Reading a minibinder's interface with a DUF1905 protein

The binder covers a surface made of one helical stretch of the target and the edge of a neighbouring sheet, with nonpolar side chains in the middle and charged ones around the rim. The target is a DUF1905 domain-containing protein from Burkholderiaceae, and the binder is a 90-residue minibinder that meets it with its first two helices.

Target sequence: MKRIYTYKGFEIAVELEPVWEASGNITLLPPRGFIAVVHIRTAGATRLMIAPIRLTADNQQPFATEAAALMAGFSAGQRVVDDTLVQ

Starting binder: NNYRLSDEEIRINIDIIIDMMADYAEEGDIEEVVDLAEVGIEYLVENSDDAEKVLDEFKEVLKEKLGDDPKLYRYIADVVETIFKRIVNQ

Structure prediction before any mutation:
Amino acid sequence: MKRIYTYKGFEIAVELEPVWEASGNITLLPPRGFIAVVHIRTAGATRLMIAPIRLTADNQQPFATEAAALMAGFSAGQRVVDDTLVQ
Amino acid sequence: NNYRLSDEEIRINIDIIIDMMADYAEEGDIEEVVDLAEVGIEYLVENSDDAEKVLDEFKEVLKEKLGDDPKLYRYIADVVETIFKRIVNQ
């Protein structure tokens, strides 16, 4: 899953990477959690502003829900954009 | 994380949260709509000085974005109000 929103002239894309159980048959089980992968680019440009950012919850654990991963990804992306605009 | 969101930033985040909720609702992912409302509203309330102002702004943006789709508007409005009351009344 990938969600893209514009923030202050940048496109912030948050892609969720599912983390599966160790089971060999993952089609029968939901993912254990999600890693948020954040991609930031200037709106209208094809190149990323920085290398993608990989986010986990506390103690390097995946986020328990898609919602937690998405909000963490978007809030982190907004902070990076704000920091870029200050300089 | 002790910064406060500006009024503009609050509105931008509300816009993003409503878009994600609407997308999930249209996909039939009802649990994700509720989960997103919980996480998104909590983020807004924790990073603002006035929870009632956040709710008022949320309702305004919701009407602007979804007012032409009364079924989706009512559903998302009901979820938002329920979650907001729970968070504020804890």

All structures here are predicted, and every verdict on binding is computed from them rather than measured. Replacements are always in the binder. Each variant is made from, and compared with, the reference, meaning the best design so far.

Variant 1 makes Asp19Pro in helix 1, where aspartate rests against target Tyr5. Is the predicted binder better, worse or equivalent?

Result: Far worse. The model cannot place it on the target reliably. Proline lacks a backbone amide hydrogen and probably disrupts this contact helix.

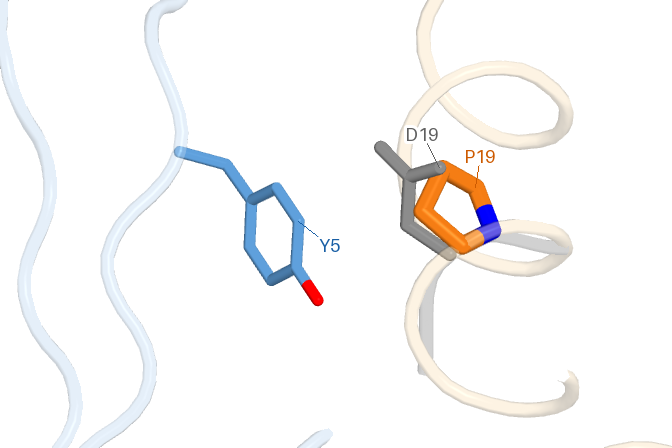
Asp19Pro laid onto the earlier pose beside Tyr5, with the old side chain gray, the new one orange and target residues blue. Only one of the repeated predictions is pictured each time, with dashes for its possible hydrogen bonds; the description keeps to bonds found in a majority of the models.

Variant 2 makes Tyr24Phe in helix 1. The tyrosine lies against target Met1 and Leu70 and hydrogen-bonds to Glu66. How is predicted binding affected?

Result: Positively, and this becomes the reference. Phenylalanine gives up the hydrogen bond but keeps both nonpolar contacts, suggesting that the ring matters more here than the hydroxyl.

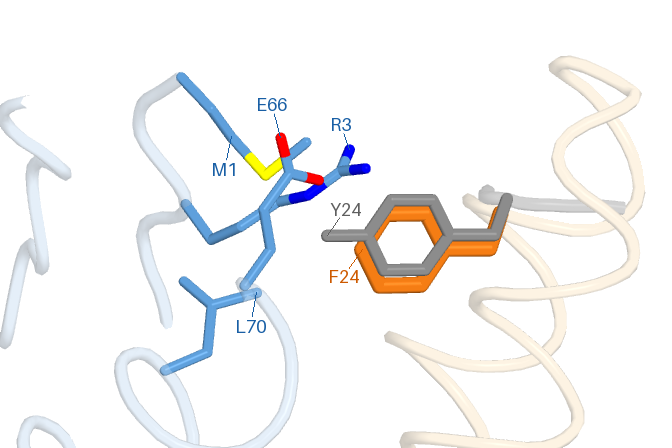
Tyr24Phe with target Met1, Arg3, Glu66 and Leu70.

Variant 3 makes Leu36Ile in helix 2, where leucine touches target Ala67. Can this be regarded as beneficial in the model?

Result: No, it is about neutral, and leucine stays. Isoleucine also touches Ala67, so either nonpolar shape seems to serve.

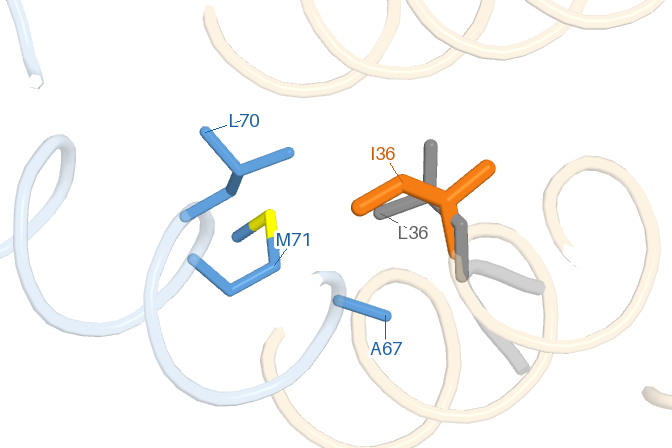
Leu36Ile with target Ala67, Leu70 and Met71.

Variant 4 makes Ile12Ser in helix 1, where isoleucine leans on target Tyr7. Should we expect a better, worse or equivalent binder?

Result: Better, and this becomes the reference. Serine still meets Tyr7 and adds a hydrogen bond to target Gln78. Binder Glu8, Asn13 and Tyr43 gain contacts with target Lys8, Met71 and Ser75, respectively. The smaller side chain may let the helices settle more snugly.

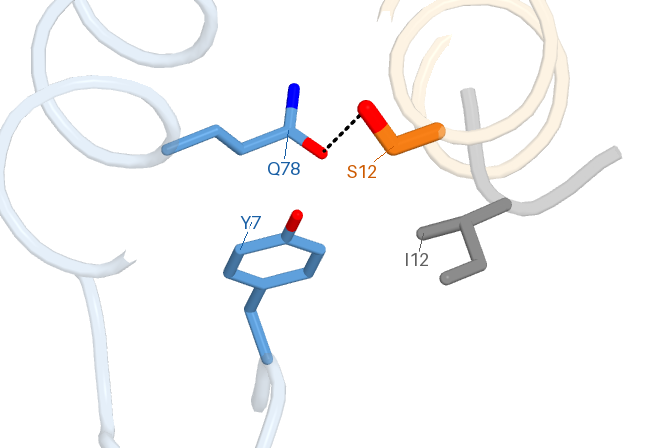
Ile12Ser with target Tyr7 and Gln78.

Variant 5 combines Leu5Phe, Asn13Leu, Ile16Phe and Glu32Thr. On the target, loop residue Leu5 grazes Arg79, Asn13 touches Met71, and Ile16 contacts Tyr5, Phe74 and Gln78. Glu32, in helix 2, sits near the like-charged Glu66. What happens to predicted binding?

Result: It falls sharply. Leu13 turns to target Phe74 and Gln78, Phe16 reaches Leu70 and Met71, and binder Met20 loses Phe74. The new ring may crowd the centre, though no single replacement can be blamed.

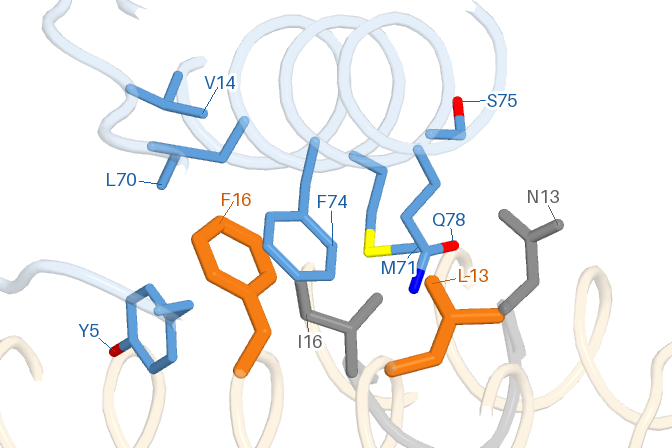
Ile16Phe and Asn13Leu with target residues including Tyr5, Met71, Phe74 and Gln78.

Variant 6 makes Asn13Gln alone, at the helix 1 position touching target Met71. Is this expected to help engagement?

Result: No, it is detrimental. Glutamine hydrogen-bonds to target Ser75, while binder Tyr43 loses its own bond to that serine. The longer amide may displace a useful partner.

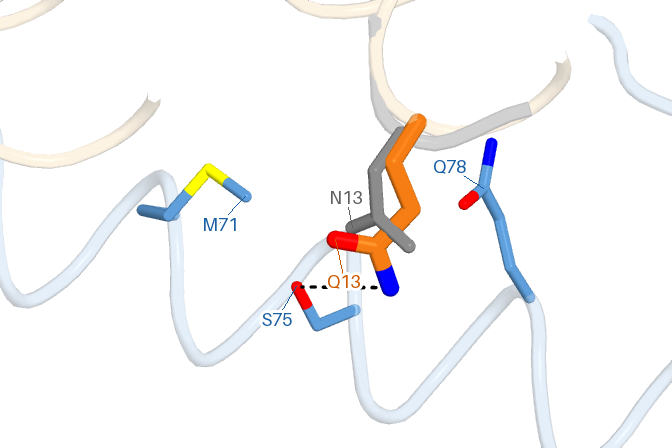
Asn13Gln with target Met71, Ser75 and Gln78.

Variant 7 combines Asp15Val, Asp19His, Glu32Met and Ile76Val. Asp19 touches target Tyr5 and Glu32 lies near target Glu66, while Asp15 in helix 1 and Ile76 in helix 4 have no lasting target contact. Is the modelled binder better, worse or equivalent?

Result: Better, and all four enter the reference. His19 keeps the Tyr5 contact, Met32 settles against target Glu66 and Ala67, and neither valine engages the target. Binder Ser12 loses its bond to target Gln78, so that bond appears dispensable. Relief of charge repulsion at position 32 is a plausible contributor, but is not isolated.

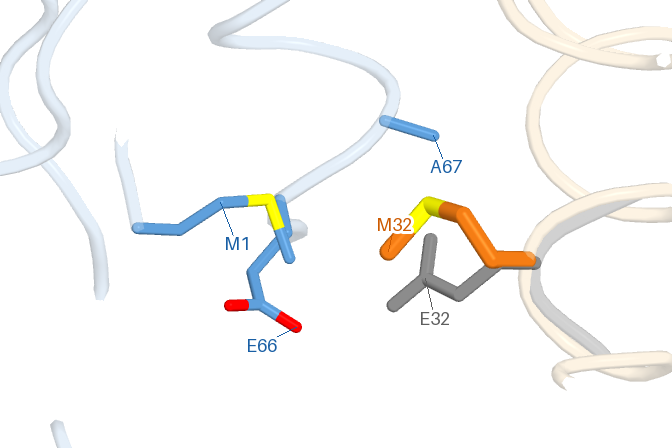
Glu32Met with target Met1, Glu66 and Ala67.

Variant 8 combines Glu9Arg, Ser12Asn, Phe24Tyr and Val39Ile. Glu9 forms a salt bridge with target Arg79, Ser12 touches Tyr7, and Phe24 covers Met1, Arg3 and Leu70. Val39, in helix 2, meets target Ala67, Ala68 and Met71. How does predicted binding respond?

Result: Very negatively. The binder shifts, Arg9 and Asn12 have no stable contacts, Tyr24 only brushes the target's strand, and Ile39 moves to target Leu70. Charge reversal and added bulk could both contribute.

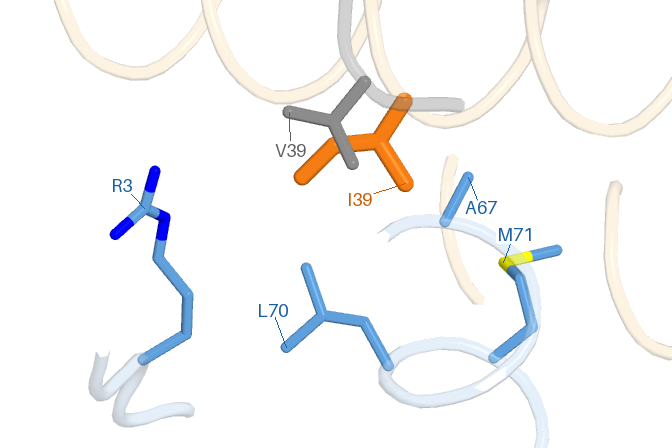
Val39Ile, with the old binder laid onto the new pose, near target Arg3, Ala67, Leu70 and Met71.

Variant 9 makes Ile17Thr in helix 1, where isoleucine contacts target Met71. Does the model find this beneficial?

Result: No, it makes little difference, and isoleucine stays. Threonine, also branched, keeps the contact. Binder Met20 gains Met71 as Asn13 and Tyr43 lose it, perhaps an even trade.

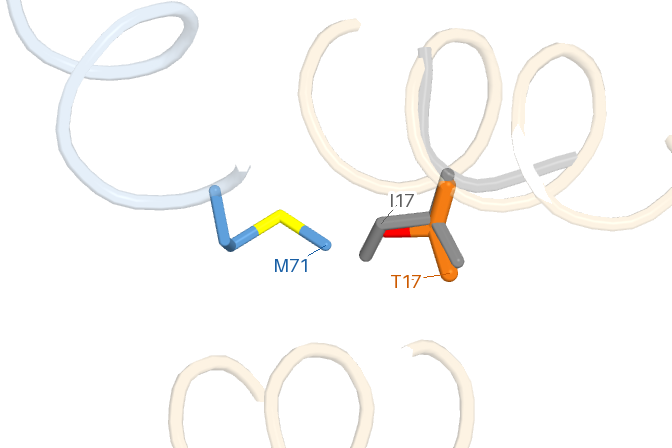
Ile17Thr with target Met71.

Variant 10 combines Ile16Asp, Met20Phe, Asp23Glu and Tyr43His. Ile16 and Met20 share target Tyr5 and Phe74, and Met20 also reaches Leu70. Asp23 hydrogen-bonds to target Tyr5, while Tyr43 in helix 2 touches Met71 and bonds to Ser75. Is the prediction better, worse or equivalent?

Result: Far worse. The binder docks differently, with Asp16 at target Thr65 and Ala68, Phe20 at Met71, and His43 at Met1, Glu66 and Leu70. Putting a charge in the nonpolar centre is one likely cause among these simultaneous changes.

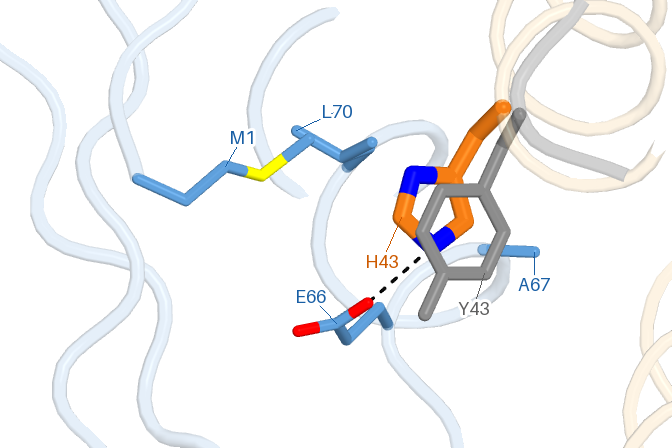
Tyr43His, with the old binder laid onto the new pose, near target Met1, Glu66, Ala67 and Leu70.

Variant 11 combines Glu8Asp, Glu9Arg, Phe24Leu and Asp35Gln. Glu8 and Glu9 in helix 1 pair with target Lys8 and Arg79, Phe24 covers Met1, Arg3 and Leu70, and Asp35 in helix 2 skims Ala67. What is the computed effect on binding?

Result: Strongly negative. The shorter Asp8 loses its partner, and Leu24 retains only target Arg3. Arg9 pairs with target Asp82 but sits near the like-charged Arg79. The new salt bridge apparently cannot offset the combined losses.

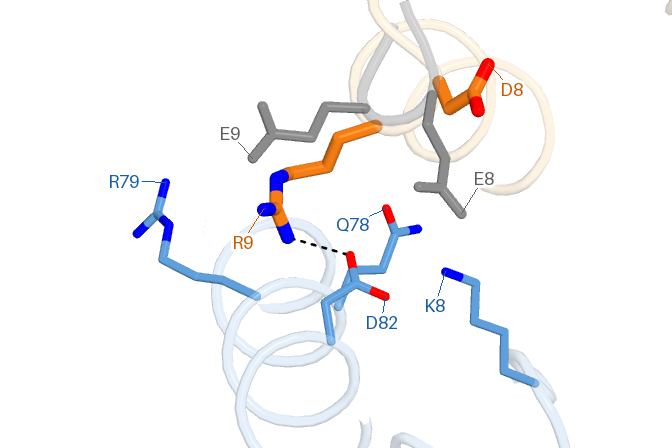
Glu9Arg and Glu8Asp with target Lys8, Gln78, Arg79 and Asp82.

Variant 12 makes Ile16Leu in helix 1, against target Tyr5 and Phe74. Can we expect a benefit?

Result: No, it is roughly equivalent, and isoleucine stays. Leucine adds target Met71 and Gln78, but binder Met20 loses Tyr5 and Leu70. The packing seems redistributed without being improved.

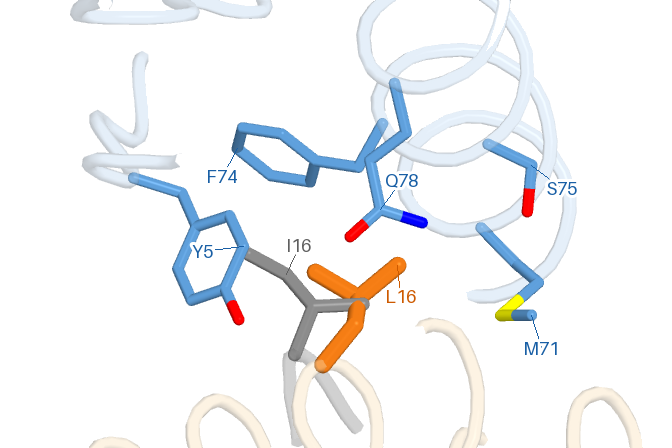
Ile16Leu with target Tyr5, Met71, Phe74, Ser75 and Gln78.

Variant 13 combines Phe24Arg, Glu27Phe, Met32Gly and Gly40Gln. Phe24 covers target Met1, Arg3 and Leu70, and Glu27 pairs with Arg3. In helix 2, Met32 touches target Glu66 and Ala67, and Gly40 lies just beside Met71. Is the predicted binder better, worse or equivalent?

Result: Far worse. It takes another pose, with Arg24 and Gln40 bonding to the target backbone at Arg54 and Ala51, and Phe27 and Gly32 disengaged. Losing nonpolar contacts and a salt bridge together probably undermines the original fit.

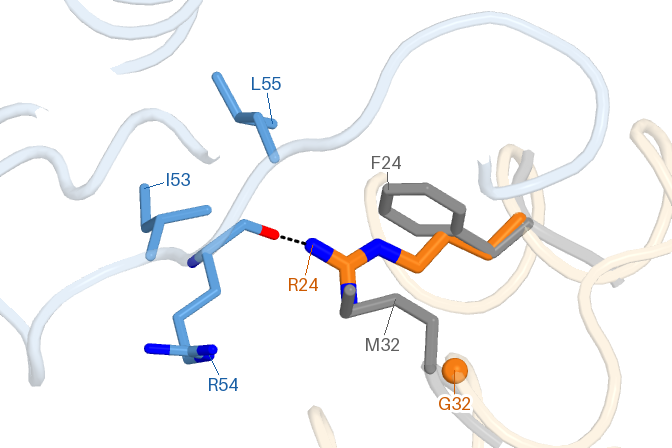
Phe24Arg and Met32Gly, with the old binder laid onto the new pose, near target Ile53, Arg54 and Leu55.

Variant 14 makes Leu36Lys, at the helix 2 position facing target Ala67. How is modelled binding affected?

Result: Very negatively, and no dependable pose emerges. Since isoleucine is tolerated here, the likely problem is burying a charge against a nonpolar patch.

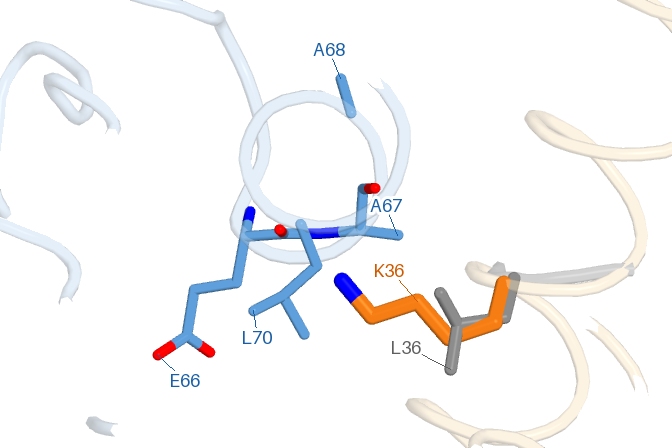
Leu36Lys laid onto the earlier pose, near target Glu66, Ala67, Ala68 and Leu70.

Variant 15 combines Leu5Gln, Glu8Leu, Asn13Tyr and Met32Arg. On the target, Leu5 grazes Arg79, Glu8 pairs with Lys8, Asn13 touches Met71 and now bonds to Ser75, and Met32 meets Glu66 and Ala67. Is this set predicted to be beneficial?

Result: No, it is highly detrimental. Arg32 pairs with target Glu66 and Tyr13 lies on Met71 and Ser75, but the binder shifts and both Leu8 and Glu9 lack the former salt bridges. Losing those anchors may outweigh the new pairing.

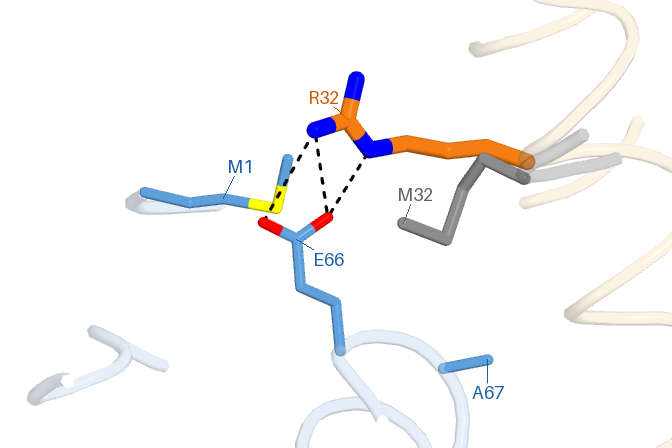
Met32Arg with target Met1, Glu66 and Ala67.

Variant 16 makes Met20Tyr in helix 1, where methionine fits among target Tyr5, Leu70 and Phe74. Do we expect a better, worse or equivalent binder?

Result: Far worse. Tyrosine bonds to the target backbone at Ile4 and Tyr5 but leaves Leu70, and binder Asp23 loses its hold on target Tyr5. The rigid ring probably fits this space less well than flexible methionine.

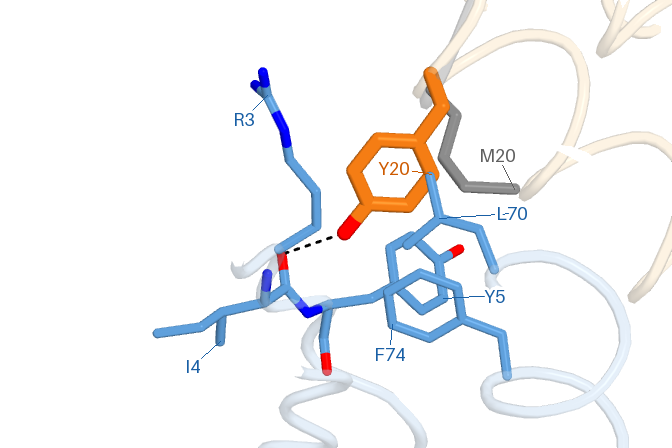
Met20Tyr with target Arg3, Ile4, Tyr5, Leu70 and Phe74.

The best design overall is variant 7, carrying Ile12Ser, Asp15Val, Asp19His, Tyr24Phe, Glu32Met and Ile76Val. It is predicted to bind far better than the starting binder, with a confidently modelled interface.

Final binder: NNYRLSDEEIRSNIVIIIHMMADFAEEGDIEMVVDLAEVGIEYLVENSDDAEKVLDEFKEVLKEKLGDDPKLYRYVADVVETIFKRIVNQ

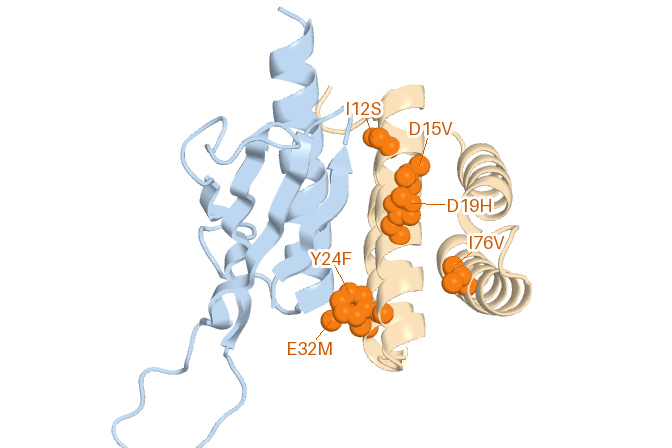
The whole final complex, with the target pale blue, the binder pale orange and side chains that differ from the start as orange spheres.

The predictions favor a nonpolar centre of moderate bulk: isoleucine or leucine at binder position 16 and methionine at 20 against target Tyr5 and Phe74, with phenylalanine at 24 over Met1 and Leu70. Leucine or isoleucine suits position 36, facing target Ala67, and isoleucine or threonine suits 17, facing Met71. Small serine is favored at 12 and asparagine at 13.

The best model also places binder Met32, Val39 and Tyr43 along the target helix, His19 and Asp23 at target Tyr5, and Glu8, Glu9 and Glu27 opposite target Lys8, Arg79 and Arg3, though these choices are not tested singly. The predictions argue against proline within helix 1, a charge at 36, tyrosine at 20, and new polar contacts that come at the cost of existing packing.